A binder for this site on a bacterial DUF2442 domain-containing protein faced two kinds of chemistry at once. Acidic side chains and exposed backbone called for polar partners, while a neighbouring patch rich in methionine offered a greasy surface.

The target sequence: MFHEIYSVTAFKVIAPYPLQICFNDHSVRSIDFRPMLRGELYGPLRSLEFFNQVRLDRETGTLVWPNGADFDPTTLHDWDKVGEAMITMARSWPEPLLDGVNEANETAIHEKNSMAL

The starting minibinder, 93 residues long: MSEEERNKILREILDKEIVEWKNKVAEIEKEDPENYDEYLSILERLLELLEQRDLLAPDSEFREWLKQYRESRHIYQRVTLHKFIAEQEKANQ

Structure prediction before any mutation:
């Protein structure tokens, strides 16, 4: 069985930040993303307007936000086992700068933009 | 110089750089496969070049490497999390 290969197949907004997520093995998880929204990559997702721009990226099988933020689908699938540890680890991530025009995650910003040379 | 001639020259430069960065990917995969920070940095640079080339003439290669980069990021996140869990469990014994 391909239990190591999980992909998200659908999602639903159920409240501010909580999403209901369906996987290719037909399992369903309800995950509150709010505690994870720290650090340079995930901190911008605290804006609900930005958070609600989430989409399913079928090529990687996970949820993606416009800045390129995403989560390992295996971690999402195993949230009942690892979610508390993930939240604890996220507490150590630095807060983004409030005037922050200098995002460190250049890859997320550049995924759809051309590079000027 | 025409726009067509300029784009041909740019494509040739990008093709050469892309080969060089693909070689760097192969080198780190062989010599230091657990150096995830450097591996992702090399993939990011390769993706920037592939994106520029894709804008000149779209093909599937940018998306194929983008998928590999995202999958590698997922592996790195998972490995980091499980190391954290293991250290917590060790500290609690």

At the start, the binder's third helix carried the interface. Its R70, R73, H74, Q77 and R78 met the polar region, and L81, F84 and I85 covered the greasy patch. Each trial made substitutions in the baseline, the best design up to that point. All structures and outcomes here were computed, and none was confirmed by experiment.

## Trial 1: E48D/Q52S/L81F

Binder L81 nestled among target V82, A85, M86 and M89, while E48 and Q52, on the binder's second helix, had no lasting contacts. Predicted binding was far weaker, and the variant could not be placed reliably. A rigid ring may have crowded the leucine's space, although the other substitutions could also have contributed.

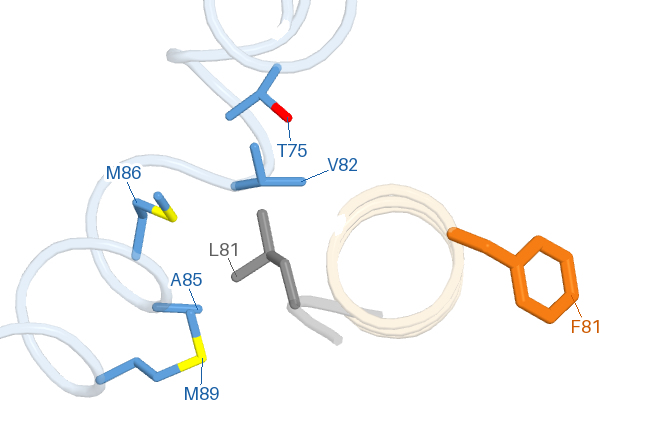
L81F overlaid on the baseline pose near target V82, A85, M86 and M89, with the old side chain gray, the new one orange and target residues blue. These views use one predicted model apiece and draw its polar contacts as dashes; the description keeps to bonds found in a majority of the models.

## Trial 2: L66T/Q77H/R78H

On helix 3, Q77 hydrogen-bonded to target Y42 and the backbone of target D72, R78 formed a salt bridge with that aspartate, and L66 had no regular partner. The variant scored far below the baseline, with no dependable pose. Histidine perhaps could not reproduce the geometry of glutamine's amide, but its effect was not isolated.

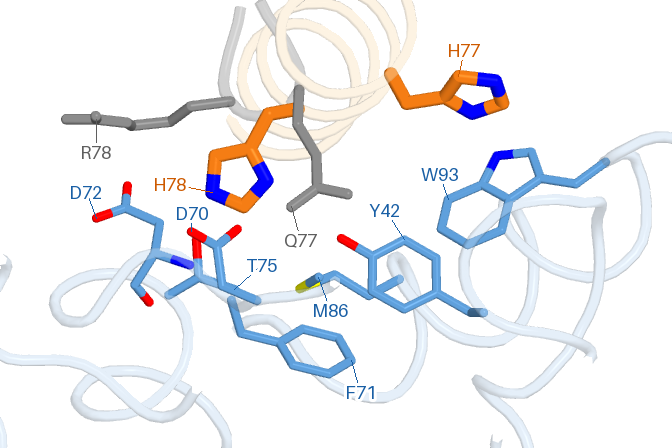
Q77H and R78H with target Y42, D70, D72 and M86.

## Trial 3: R73L/H74K

Both original residues engaged target D70, R73 through a salt bridge and H74 through a hydrogen bond. R73 also bonded to the backbone of target G68. Predicted binding became much weaker, and the pose uncertain. Leucine cannot make arginine's polar bonds, and a flexible lysine was probably a poor replacement for histidine's compact ring.

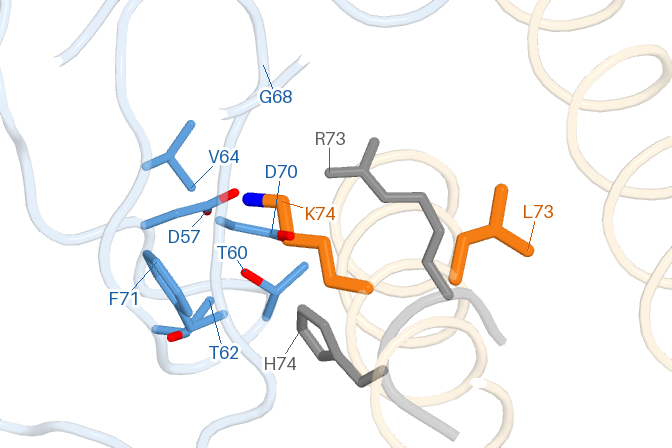
R73L and H74K overlaid on the baseline pose near target T62, G68 and D70.

## Trial 4: Q52E/H74N

Besides its hydrogen bond, binder H74 rested against target T62, D72 and P73. Binder Q52 lay outside the interface. This pair fell far below the baseline and gave no trustworthy complex. Asparagine can hydrogen-bond but offers less packing surface, which may have mattered, as may the added negative charge at 52.

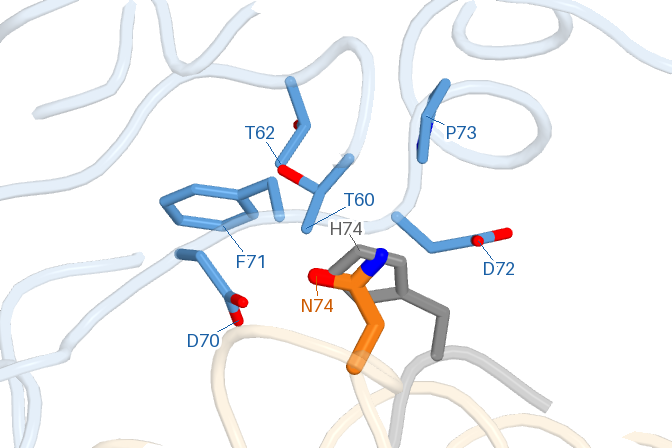
H74N with target T62, D70, D72 and P73.

## Trial 5: E51N/T80L/I85Y

Binder I85 lay against target V82 and A85, T80 grazed target M89, and E51 had no consistent contact. The result was much weaker predicted binding, without a clear pose. Tyrosine may have been too bulky for that part of the patch, though the three effects could not be separated.

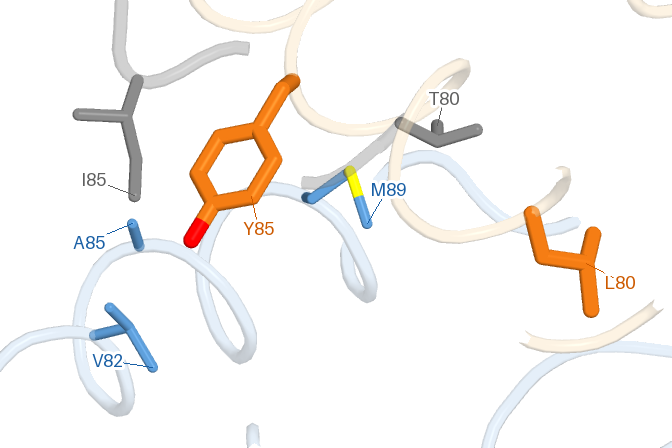
T80L and I85Y overlaid on the baseline pose near target V82, A85 and M89.

## Trial 6: E48S/Q52E

Neither helix 2 residue held steady contact with the target. The variant scored far below the baseline. The binder shifted, R70 losing contact with target T60 and moving away from the like-charged target R55, and H74 leaving target P73. The new side chains found no partners, so the cause remained unclear. The shared Q52E also made it unsafe to blame trial 4 on H74N alone.

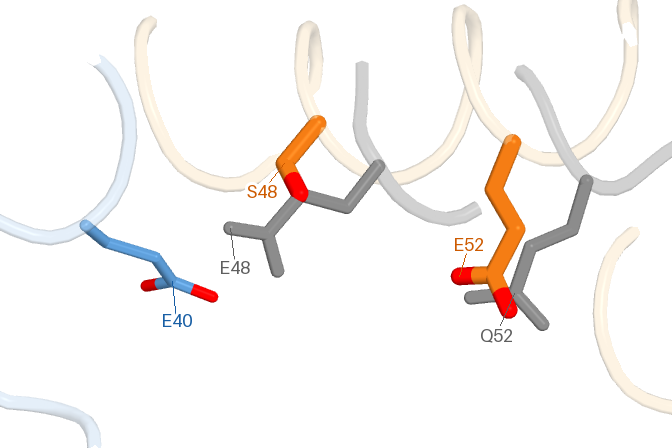
E48S and Q52E with target E40, the old binder overlaid on the new pose.

## Trial 7: Q77K/Q88W

Binder Q77 touched target M86 alongside its hydrogen bonds, whereas Q88 only brushed target A85 and T88. Predicted binding was far weaker, and no reliable arrangement emerged. An amide both donates and accepts hydrogen bonds, while lysine only donates, a plausible handicap alongside the bulk of tryptophan.

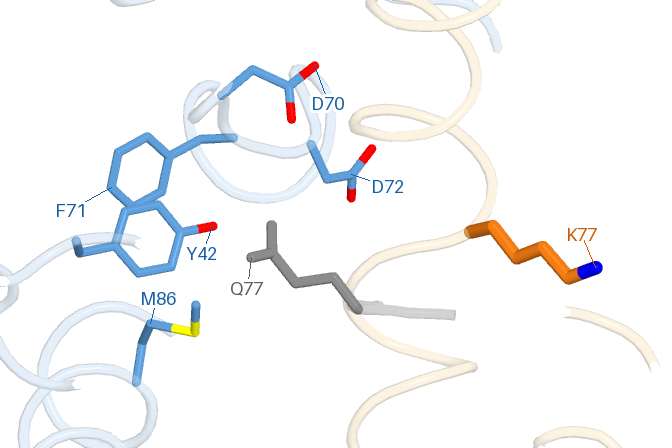
Q77K overlaid on the baseline pose near target Y42, D72 and M86.

## Trial 8: R63V/Q77G

This trial removed the hydrogen-bonding side chain of Q77 and replaced R63, which skimmed target E59. It landed far below the baseline, its placement unresolved. Like histidine and lysine, glycine lacks the amide, suggesting a common cause, and it also tends to loosen helices.

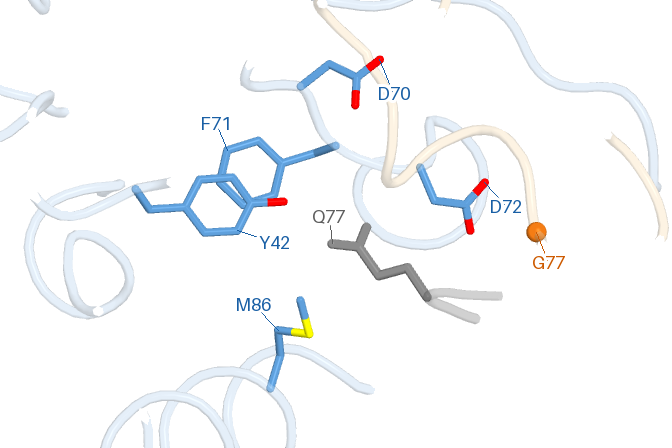
Q77G overlaid on the baseline pose near target Y42, D72 and M86.

## Trial 9: E44K/E51P

These two helix 2 glutamates had no persistent target partners. Predicted binding came out much weaker, with no credible pose. Proline lacks the backbone hydrogen that a helix relies on, so damage to the binder's own fold was one possible reason.

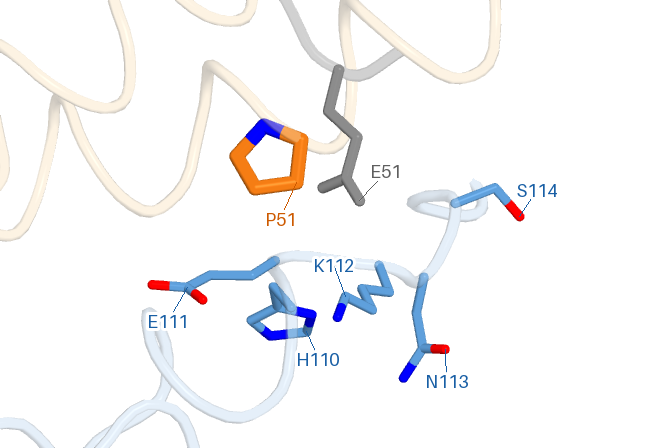
E51P overlaid on the baseline pose with target H110 through S114.

## Trial 10: E71K/R78F

Binder R78 paired with target D72 and leaned on target T74, while E71, also on helix 3, had no stable contact. The variant scored above the baseline, and both substitutions were carried forward.

F78 gave up the salt bridge and settled against target M1, F2, H3 and T74. K71 found no partner, and binder R70 no longer sat near the positive target R55. Aromatic packing against the target's N-terminus was the likeliest benefit, since exposed salt bridges often contribute little, but the charge reversal at 71 could have helped too.

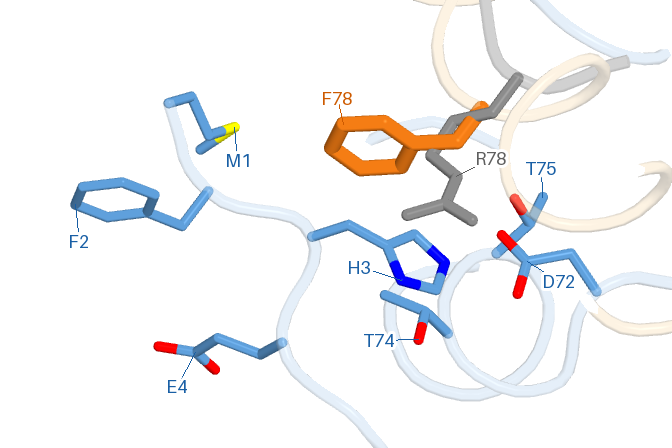
R78F with target M1, F2, H3, D72 and T74.

## Trial 11: E48T/L66V/Q88M

Binder E48 and L66 lacked regular contacts, and Q88 just reached target A85 and T88. Against the new baseline, predicted binding was far weaker and the pose undetermined. The contacts offered little explanation, though threonine and valine both branch near the backbone and may have destabilized their helices.

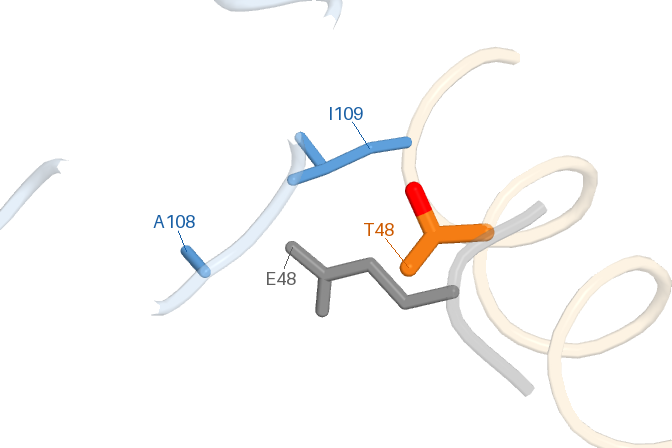
E48T overlaid on the baseline pose with target A108 and I109.

## Trial 12: L40V/E48D/R63A

By now binder R63 formed a salt bridge with target E59, while L40 and E48 made no sustained contact. The combination scored far below the baseline and could not be positioned with confidence. Losing the bridge may have hurt, as may putting two poorer helix formers into helix 2.

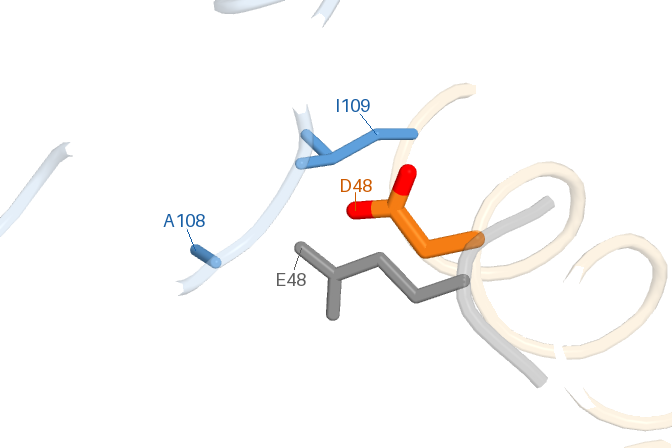
E48D overlaid on the baseline pose with target A108 and I109.

## Trial 13: R70V/Y76E/F84I

Binder R70 paired with target D57, Y76 grazed target S114, and F84 covered target A85, T88 and M89. Much weaker predicted binding followed, with no settled pose. Removing a positive charge and adding a negative one probably suited the acidic surface badly, and isoleucine may have covered less of the greasy patch.

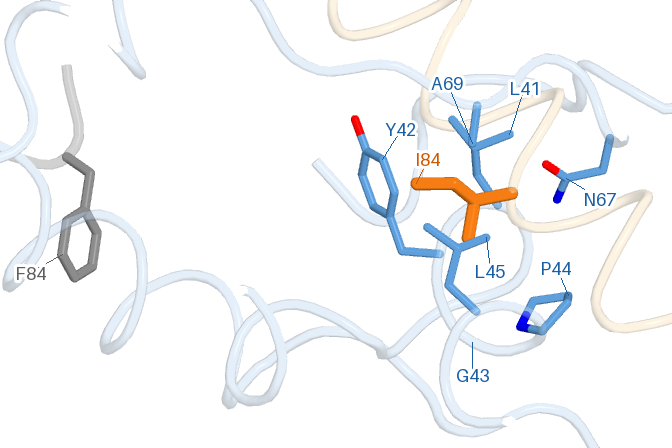
F84I overlaid on the baseline pose, with target L41, Y42, P44 and L45 drawn.

## Trial 14: E48R/Y76F

Binder Y76 had only its glancing contact with target S114, and E48 had no steady partner. This variant scored below the baseline, though by less than the earlier losses. The pose moved, and neither new residue engaged the target consistently, leaving the decline unexplained.

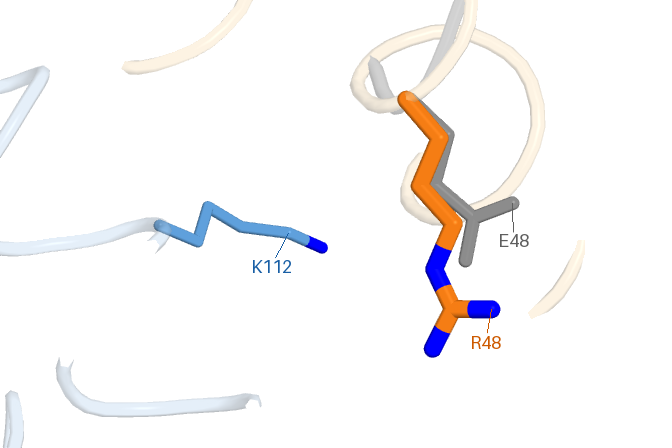
E48R with target K112, the old binder overlaid on the new pose.

## Trial 15: E51K/D54A/I75L

E51 and D54 on helix 2 and I75 on helix 3 all lacked lasting target contacts. Predicted binding was stronger, and all three substitutions joined the baseline.

In a shifted pose, K51 lay against target N105 and I109, the A54 backbone hydrogen-bonded to target K112, and L75 met target H3. Binder Y36 and Y39 also reached target M1, and L55 reached target A108. In exchange, H74 lost its packing against target D70 but kept the hydrogen bond, and Q77 left target M86. Bringing helix 2 into the interface probably outweighed these losses, though no single substitution could take the credit.

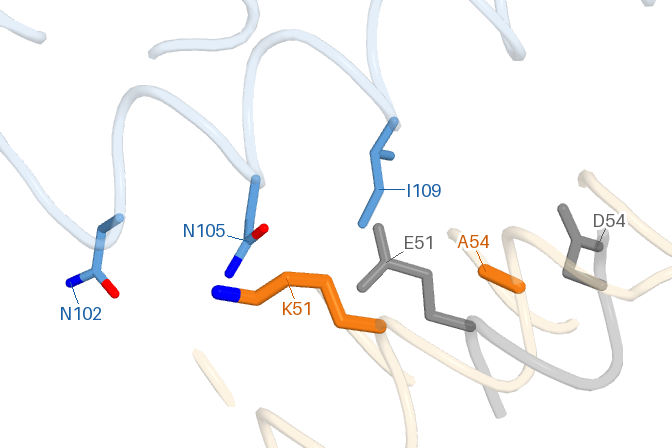
E51K and D54A with target N102, N105 and I109, the old binder overlaid on the new pose.

## Trial 16: R73N/L75M/F84L

Binder R73 now bridged target D70 and E106 while bonding to the backbone of target G68. L75 touched target H3, and F84 lay over target T88 and M89. The variant dropped far below the baseline, with no reliable pose. A short, neutral asparagine could not replace those salt bridges, a likely cost, although altered packing at 75 and 84 may have added to it.

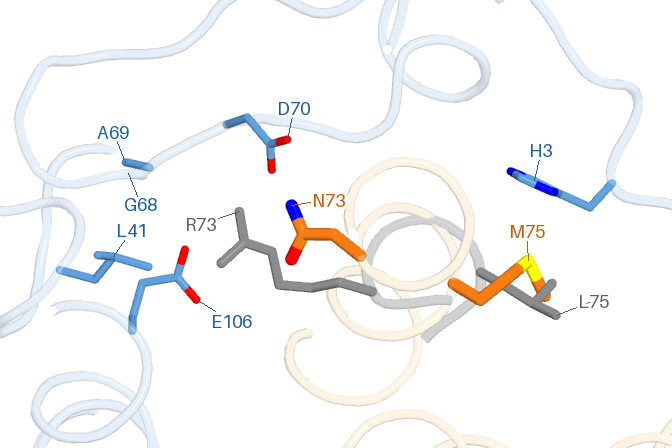
R73N and L75M overlaid on the baseline pose near target H3, G68, D70 and E106.

## What the predictions favored

The best design came from trial 15 and carried E51K/D54A/E71K/I75L/R78F. It scored far above the start, with a confidently modelled interface.

Its sequence: MSEEERNKILREILDKEIVEWKNKVAEIEKEDPENYDEYLSILERLLELLKQRALLAPDSEFREWLKQYRKSRHLYQFVTLHKFIAEQEKANQ

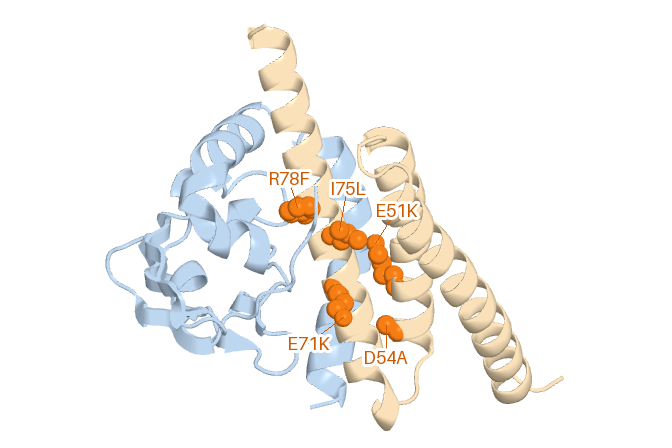
The final complex, with the target pale blue, the binder pale orange and side chains that differ from the start as orange spheres.

The predictions favored a third helix that matched both of the site's chemistries. Long, positive side chains at binder positions 63, 70 and 73 met target D57, E59, D70 and E106. Histidine at 74 combined packing with a hydrogen bond, and glutamine at 77 linked target Y42 and D72. Nonpolar L81, F84 and I85 covered the patch around target A85 and M89.

Higher-scoring designs extended that footprint, with an aromatic ring at 78 and leucine at 75 against the target's N-terminus, and a less acidic helix 2 whose K51, A54 and L55 followed the target helix from N105 to K112.

Because substitutions always came in groups, the cautions remained tentative. The predictions disfavored variants that replaced H74 or Q77, removed the arginines at 63, 70 or 73, put rings at 81 or 85, took the ring from 84, or introduced poor helix formers, even away from the interface.